User: My target is 3-dehydroquinate dehydratase from Rhodobacterales, and my starting design is a 70-residue minibinder.

Target: MKIACTMSNARGGTDLLLWSLAARMQAAGVTLCGTVQTNTDCGDDKPCDMDVKILPDGPVVRISQSLGAGSRGCRLDPQALESAIGLSEAFLPQADLLFVNKFGKQEASGRGFRPLIAEALARDIPVLVGLNSLNAEAFETFTGGMAERLEPTEAAVEAWLWTALGSDPDRWAATRGARQSA

Starting design: MSEEEKAEMRAELLRILEELEAELQDMRNYFKEHLDEMTEEQQEQRKREYRSVEMRKEAAKLAIELLDRQ

Folding the sequences together gives this model.
Amino acid sequence: MKIACTMSNARGGTDLLLWSLAARMQAAGVTLCGTVQTNTDCGDDKPCDMDVKILPDGPVVRISQSLGAGSRGCRLDPQALESAIGLSEAFLPQADLLFVNKFGKQEASGRGFRPLIAEALARDIPVLVGLNSLNAEAFETFTGGMAERLEPTEAAVEAWLWTALGSDPDRWAATRGARQSA
Amino acid sequence: MSEEEKAEMRAELLRILEELEAELQDMRNYFKEHLDEMTEEQQEQRKREYRSVEMRKEAAKLAIELLDRQ
């Protein structure tokens, strides 16, 4: 089964890694679906604003919300997440890879990106998932222990991506060149 | 998602599910027919491959189930 996860211990490190890899794979001509995350306004005493870019070239969607003083609810905006999922669903049948920026509380409870991940796996589309420590156990349960846990480096994750595609950058480029001459 | 789009996706997921079930049956037949000829390593590799296809079948069933709940 073609699913892997990665988790960096550095603040925002997983998000930066997936962002960089998405750019690299797109530059190589790989068609991506899903989301990569960027964080802004990160203060020592406040949570970051969270935005996702809908791959391949879709809009940036704010997925965090301000709940005001006294709120103990999840900062994730469910409506914004639903919008990101809907846009990703439109591209999935045409995609070579699915990136899910985070398997989080929504996915652990069976919502969020979980249906999109299930569809991708059914279609034999490789899935790369960002994790944090809070949701690692739920992800392991969801995948039945079949997911590969990757070192959080560009080299390790990119190697897995090419293996999952059954290719490499040179072979992939040659295939695109041949299709263009037809 | 429109009712037409849901029906088209459902039909595709059902087709994928049928293909995976046929693949699983072929794998079971091959294993039964060649068990005496396989090393332990070859048996373990085939079990891993079978498990992988089985998990894809379960994912297709889940995708259909979630589609039907919309």

How does the design sit on the target?

Reply: It uses two helices. On the first, M9, E12 and I16 meet the target's helical residues E119, A122 and R123. The second runs from R51 to L66 along the interface, reaching the target's M1, T143, M146 and the stretch from P115 to D124. Every structure and outcome here reflects a computed view of the interface rather than a laboratory measurement.

User: Binder M9 rests against target E119. I need predicted binding at least as good as the start's. Does M to K at position 9 clear that bar?

Reply: Yes, it is predicted to surpass it by far. K9 keeps the contact and adds a salt bridge to E119, so matching that negative charge probably explains the gain. This variant becomes the running best.

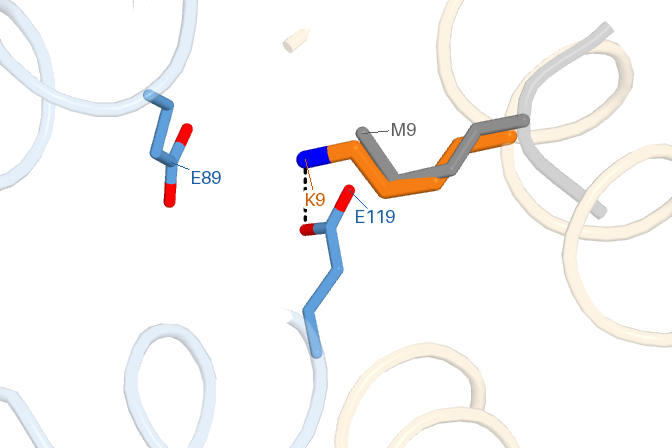
M to K at position 9, with the old side chain gray, the new one orange, and target E89 and E119 blue. Dashes in these pictures mark polar contacts in a single prediction; the text goes by what most predictions agree on, which may be fewer bonds.

User: Binder S52 hydrogen-bonds to the backbone of target M1. Should I prioritize S to K at position 52?

Reply: There is no particular reason to, as predicted binding is about the same. K52 finds no lasting partner, suggesting that the serine's bond contributes little. The running best keeps S52.

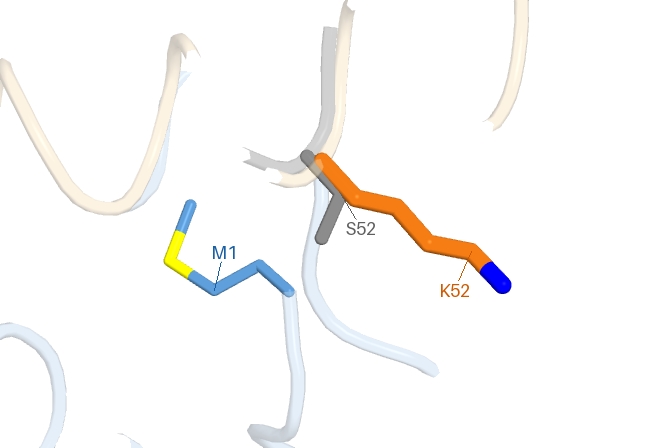
S to K at position 52, with target M1.

User: Binder E12 lies against target R123 and forms a salt bridge with it. Does E to Q at position 12 improve predicted affinity?

Reply: No, modelled affinity is roughly steady. Q12 hydrogen-bonds to R123, so a neutral polar partner seems able to replace the charged one. E12 stays.

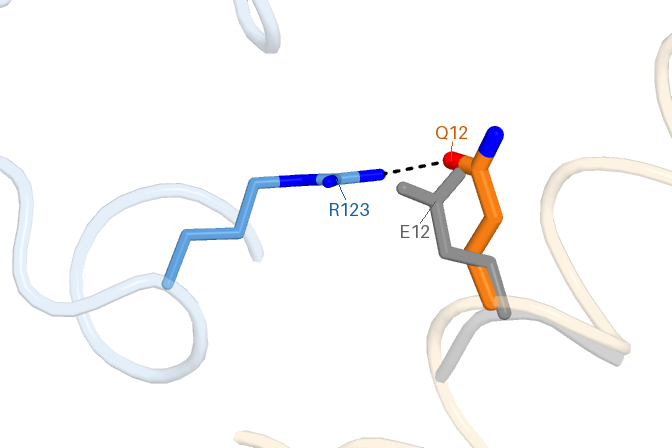
E to Q at position 12, with target R123.

User: Binder R56 forms a salt bridge with target D124 and a hydrogen bond to the backbone of A122. Does R to K at position 56 strengthen the predicted hold?

Reply: No, computed binding gets far weaker. K56 keeps the salt bridge but loses the backbone bond. Arginine's broad, branched tip can probably serve both partners where lysine's single amino group cannot.

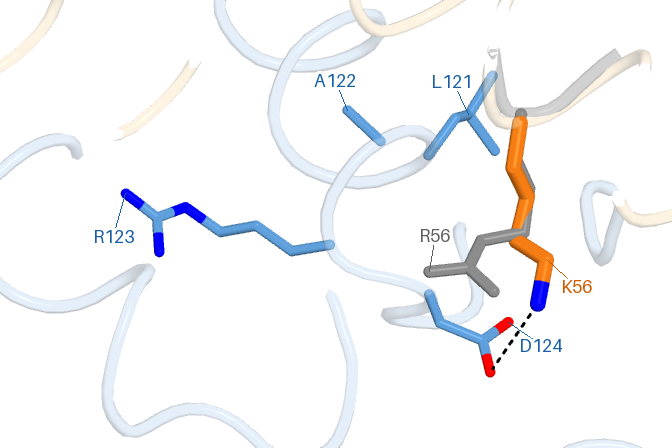
R to K at position 56, with target L121, A122, R123 and D124.

User: Binder I16 sits against target A122. Determine whether predicted binding rises after I to E at position 16.

Reply: No, it is predicted to fall sharply. The variant cannot be placed reliably on the target, so its contacts are unknown. Putting a charge against alanine's nonpolar methyl group is a plausible cause.

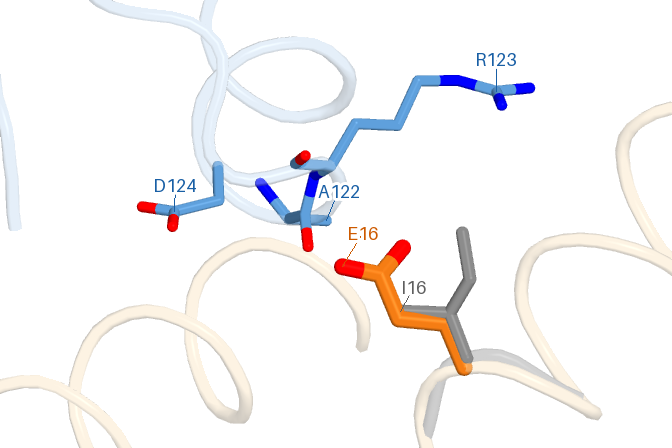
I to E at position 16, overlaid on the earlier design's pose, with target A122, R123 and D124.

User: Binder A59 touches target L121. Is A to V at position 59 expected to at least match the running best?

Reply: No, it falls far short in the prediction. V59 still touches L121, but binder A63 loses contact with target E119. The branched side chain may be too bulky for the helix to sit as before.

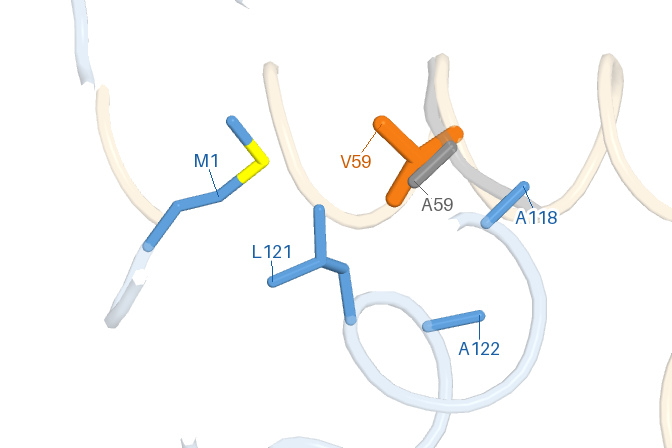
A to V at position 59, with target M1, A118, L121 and A122.

User: Returning to binder E12 and its salt bridge with target R123, does E to W at position 12 deserve priority?

Reply: No, predicted binding falls steeply. W12 lies against R123 without a salt bridge or hydrogen bond. Since glutamine is tolerated, this position seems to need a modestly sized polar partner for the arginine.

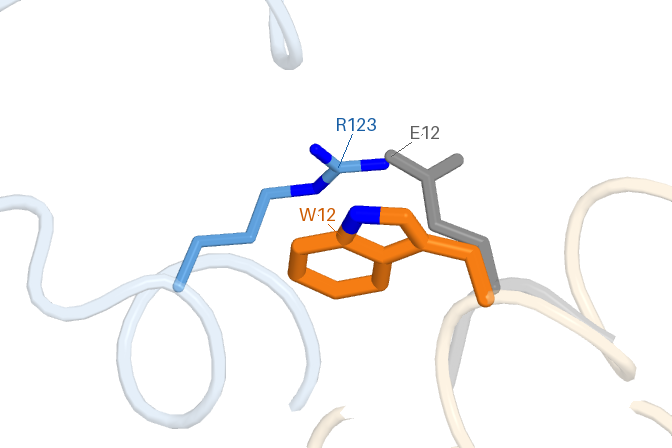
E to W at position 12, with target R123.

User: Binder M55 contacts target M1. Tell me whether M to N at position 55 improves modelled affinity.

Reply: No, predicted affinity drops. N55 still reaches M1, while binder S52 loses its bond to that residue's backbone. That bond appears dispensable, so the likelier cause is that short, polar asparagine makes a poorer neighbor for a greasy methionine.

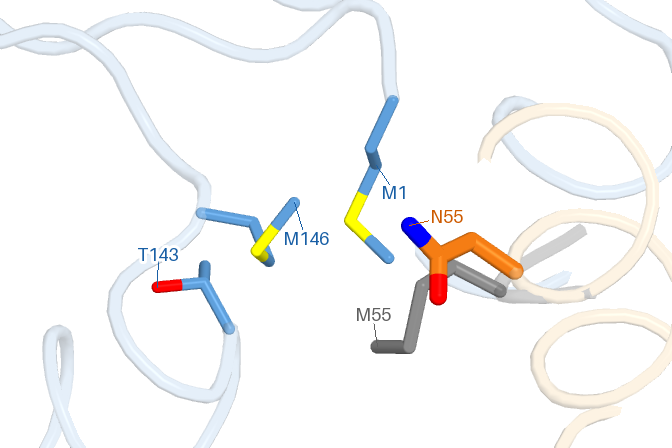
M to N at position 55, with target M1, T143 and M146.

User: Binder L62 leans on target A118. Does L to E at position 62 tighten the computed grip?

Reply: Yes, it strengthens predicted binding. E62 keeps the A118 contact and forms a salt bridge with target R114, probably the source of the gain. Binder I16 also picks up target R123. The running best now carries K9 and E62.

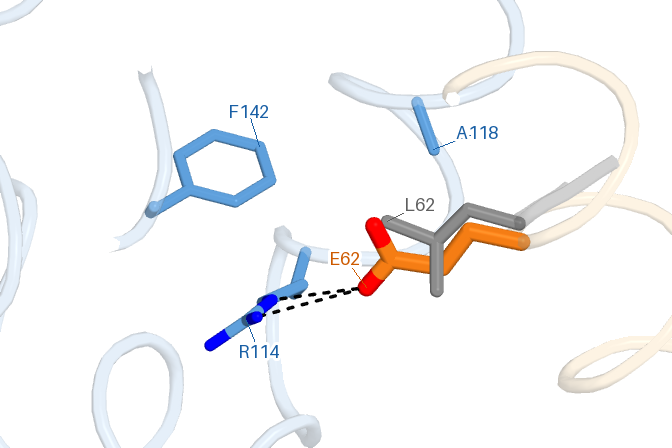
L to E at position 62, with target R114, A118 and F142.

User: Binder I16 now touches both target A122 and R123. Determine whether I to E at position 16 raises predicted binding in this setting.

Reply: No, computed binding again falls a long way. E16 only grazes A122 and no longer contacts R123. Despite the positive charge nearby, this spot apparently calls for hydrophobic packing.

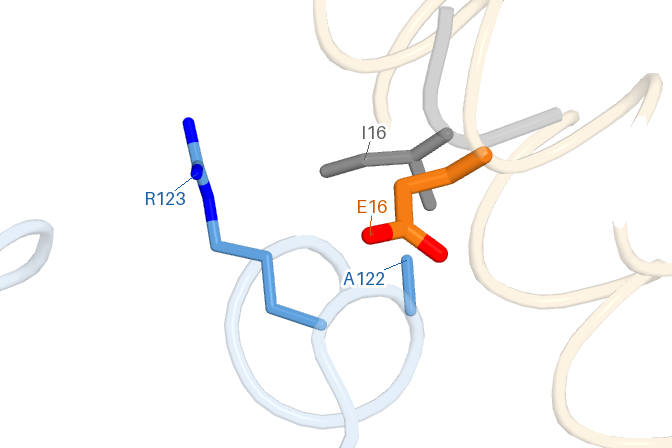
I to E at position 16, with target A122 and R123.

User: Binder L13 only brushes target E119. Does L to Y at position 13 meet the bar set by the running best?

Reply: No, it is predicted to fall short. Y13 presses against E119 and hydrogen-bonds to it, but binder K9 and A63 lose their close packing there. The tyrosine may crowd out more useful contacts.

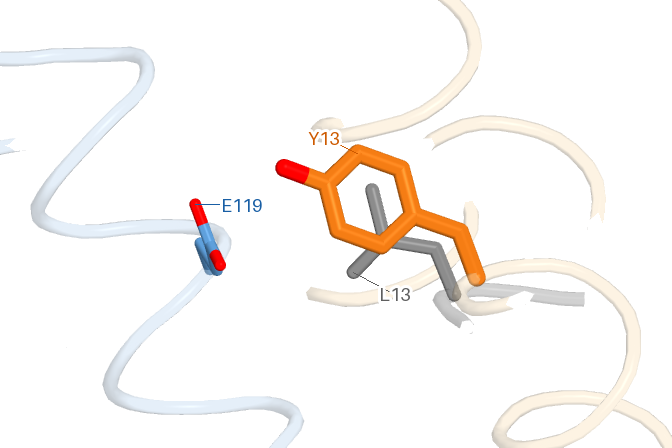
L to Y at position 13, with target E119.

User: Binder L66 rests on target R114 and P115. Should I prioritize L to Y at position 66 when choosing what to make?

Reply: Yes, predicted binding rises. Y66 touches P115 but not R114. Elsewhere, binder R56 gains target M1, while binder A59 and A63 lose target L121 and A118, respectively. Aromatic rings often sit well against proline, though these contacts do not clearly explain the gain. Y66 joins K9 and E62 in the running best.

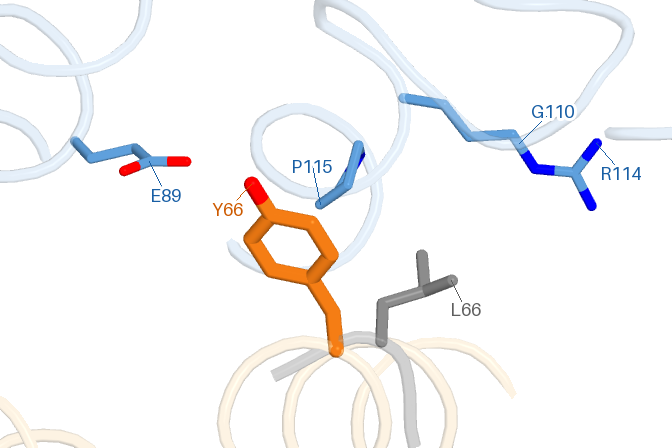
L to Y at position 66, with target E89, G110, R114 and P115.

User: Binder L13 still hardly reaches target E119. With Y66 present, does L to Y at position 13 improve expected affinity?

Reply: No, predicted affinity drops, this time by a large margin. Y13 again contacts and hydrogen-bonds to E119. Binder K9 loses its packing there and a hydrogen bond to the backbone of target E89, and binder I16 loses target R123. The ring again seems to displace its neighbors.

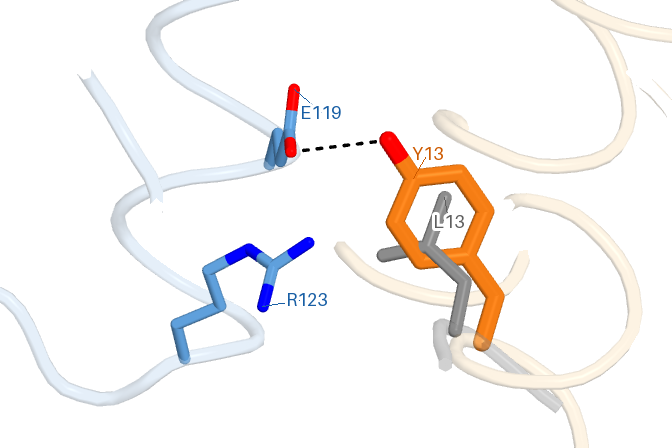
L to Y at position 13, with target E119 and R123.

User: Binder R51 makes only glancing contact with target M146. Does R to F at position 51 strengthen the modelled hold?

Reply: No, predicted binding stays roughly where it is. F51 settles against target G144 and M146, but covering this loop apparently adds little. The running best keeps R51.

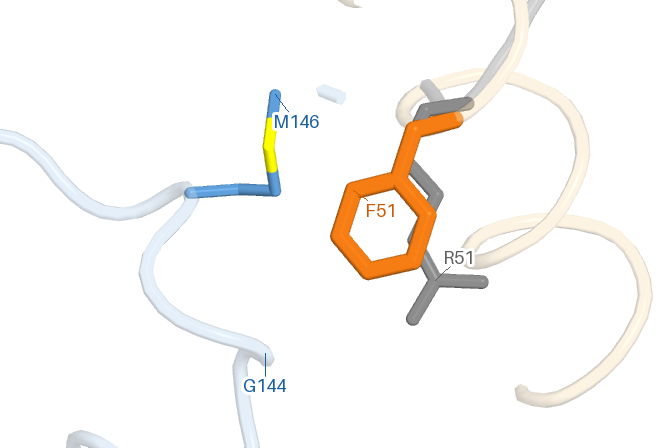
R to F at position 51, with target G144 and M146.

User: Binder A63 touches target E119. Determine whether computed binding rises after A to P at position 63.

Reply: No, it is predicted to fall. P63 contacts target A118 and E119, but binder K9 loses its E89 backbone bond and its packing against E119. Proline lacks the backbone hydrogen that a helix uses for bonding, so it may distort the second helix and shift the interface.

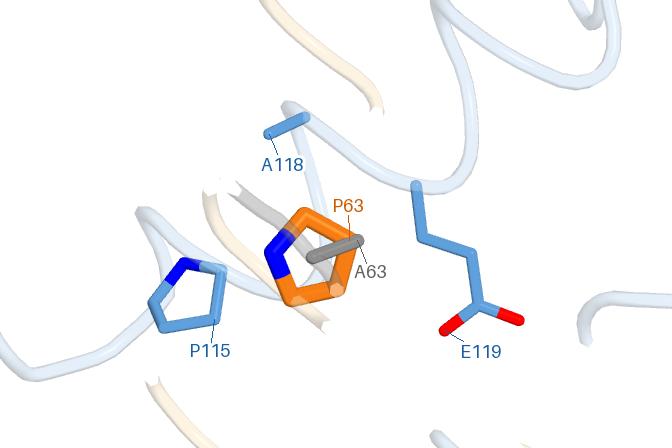
A to P at position 63, with target P115, A118 and E119.

User: Which design is best overall?

Reply: The best carries three substitutions: M to K at position 9, L to E at position 62 and L to Y at position 66. It is predicted to bind far better than the start, and its interface is modelled with confidence.

Final design: MSEEEKAEKRAELLRILEELEAELQDMRNYFKEHLDEMTEEQQEQRKREYRSVEMRKEAAKEAIEYLDRQ

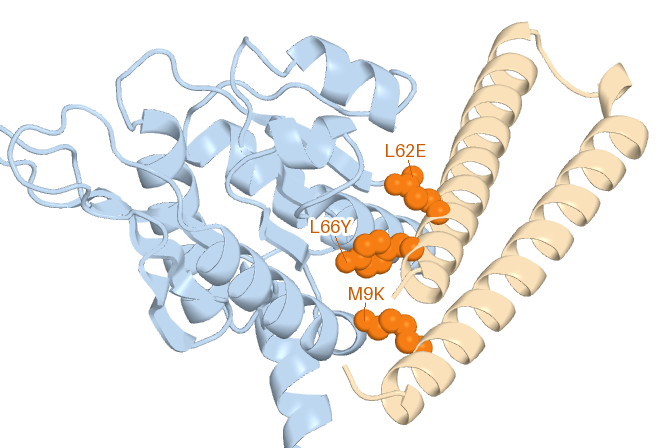
The final complex, with the target pale blue, the binder pale orange, and side chains that differ from the start as orange spheres.

User: What does this target want from a binder?

Reply: The predictions favor complementary partners for its charged residues: lysine at binder position 9 for target E119, glutamate at 62 for target R114, and glutamate or glutamine at 12 for target R123. At 56 they favor arginine, which engages both target D124 and the nearby backbone.

They also favor well-fitted nonpolar contacts: isoleucine at 16 against target A122, methionine at 55 against target M1, tyrosine's ring at 66 against target P115, and small alanines at 59 and 63. Binder positions 51 and 52 seem to matter less, judging by one substitution each.

The predictions argue against glutamate at 16, asparagine at 55, lysine at 56, proline at 63, and added bulk at 12, 13 or 59. They also suggest weighing any new hydrogen bond against the neighboring contacts it displaces, especially around target E119.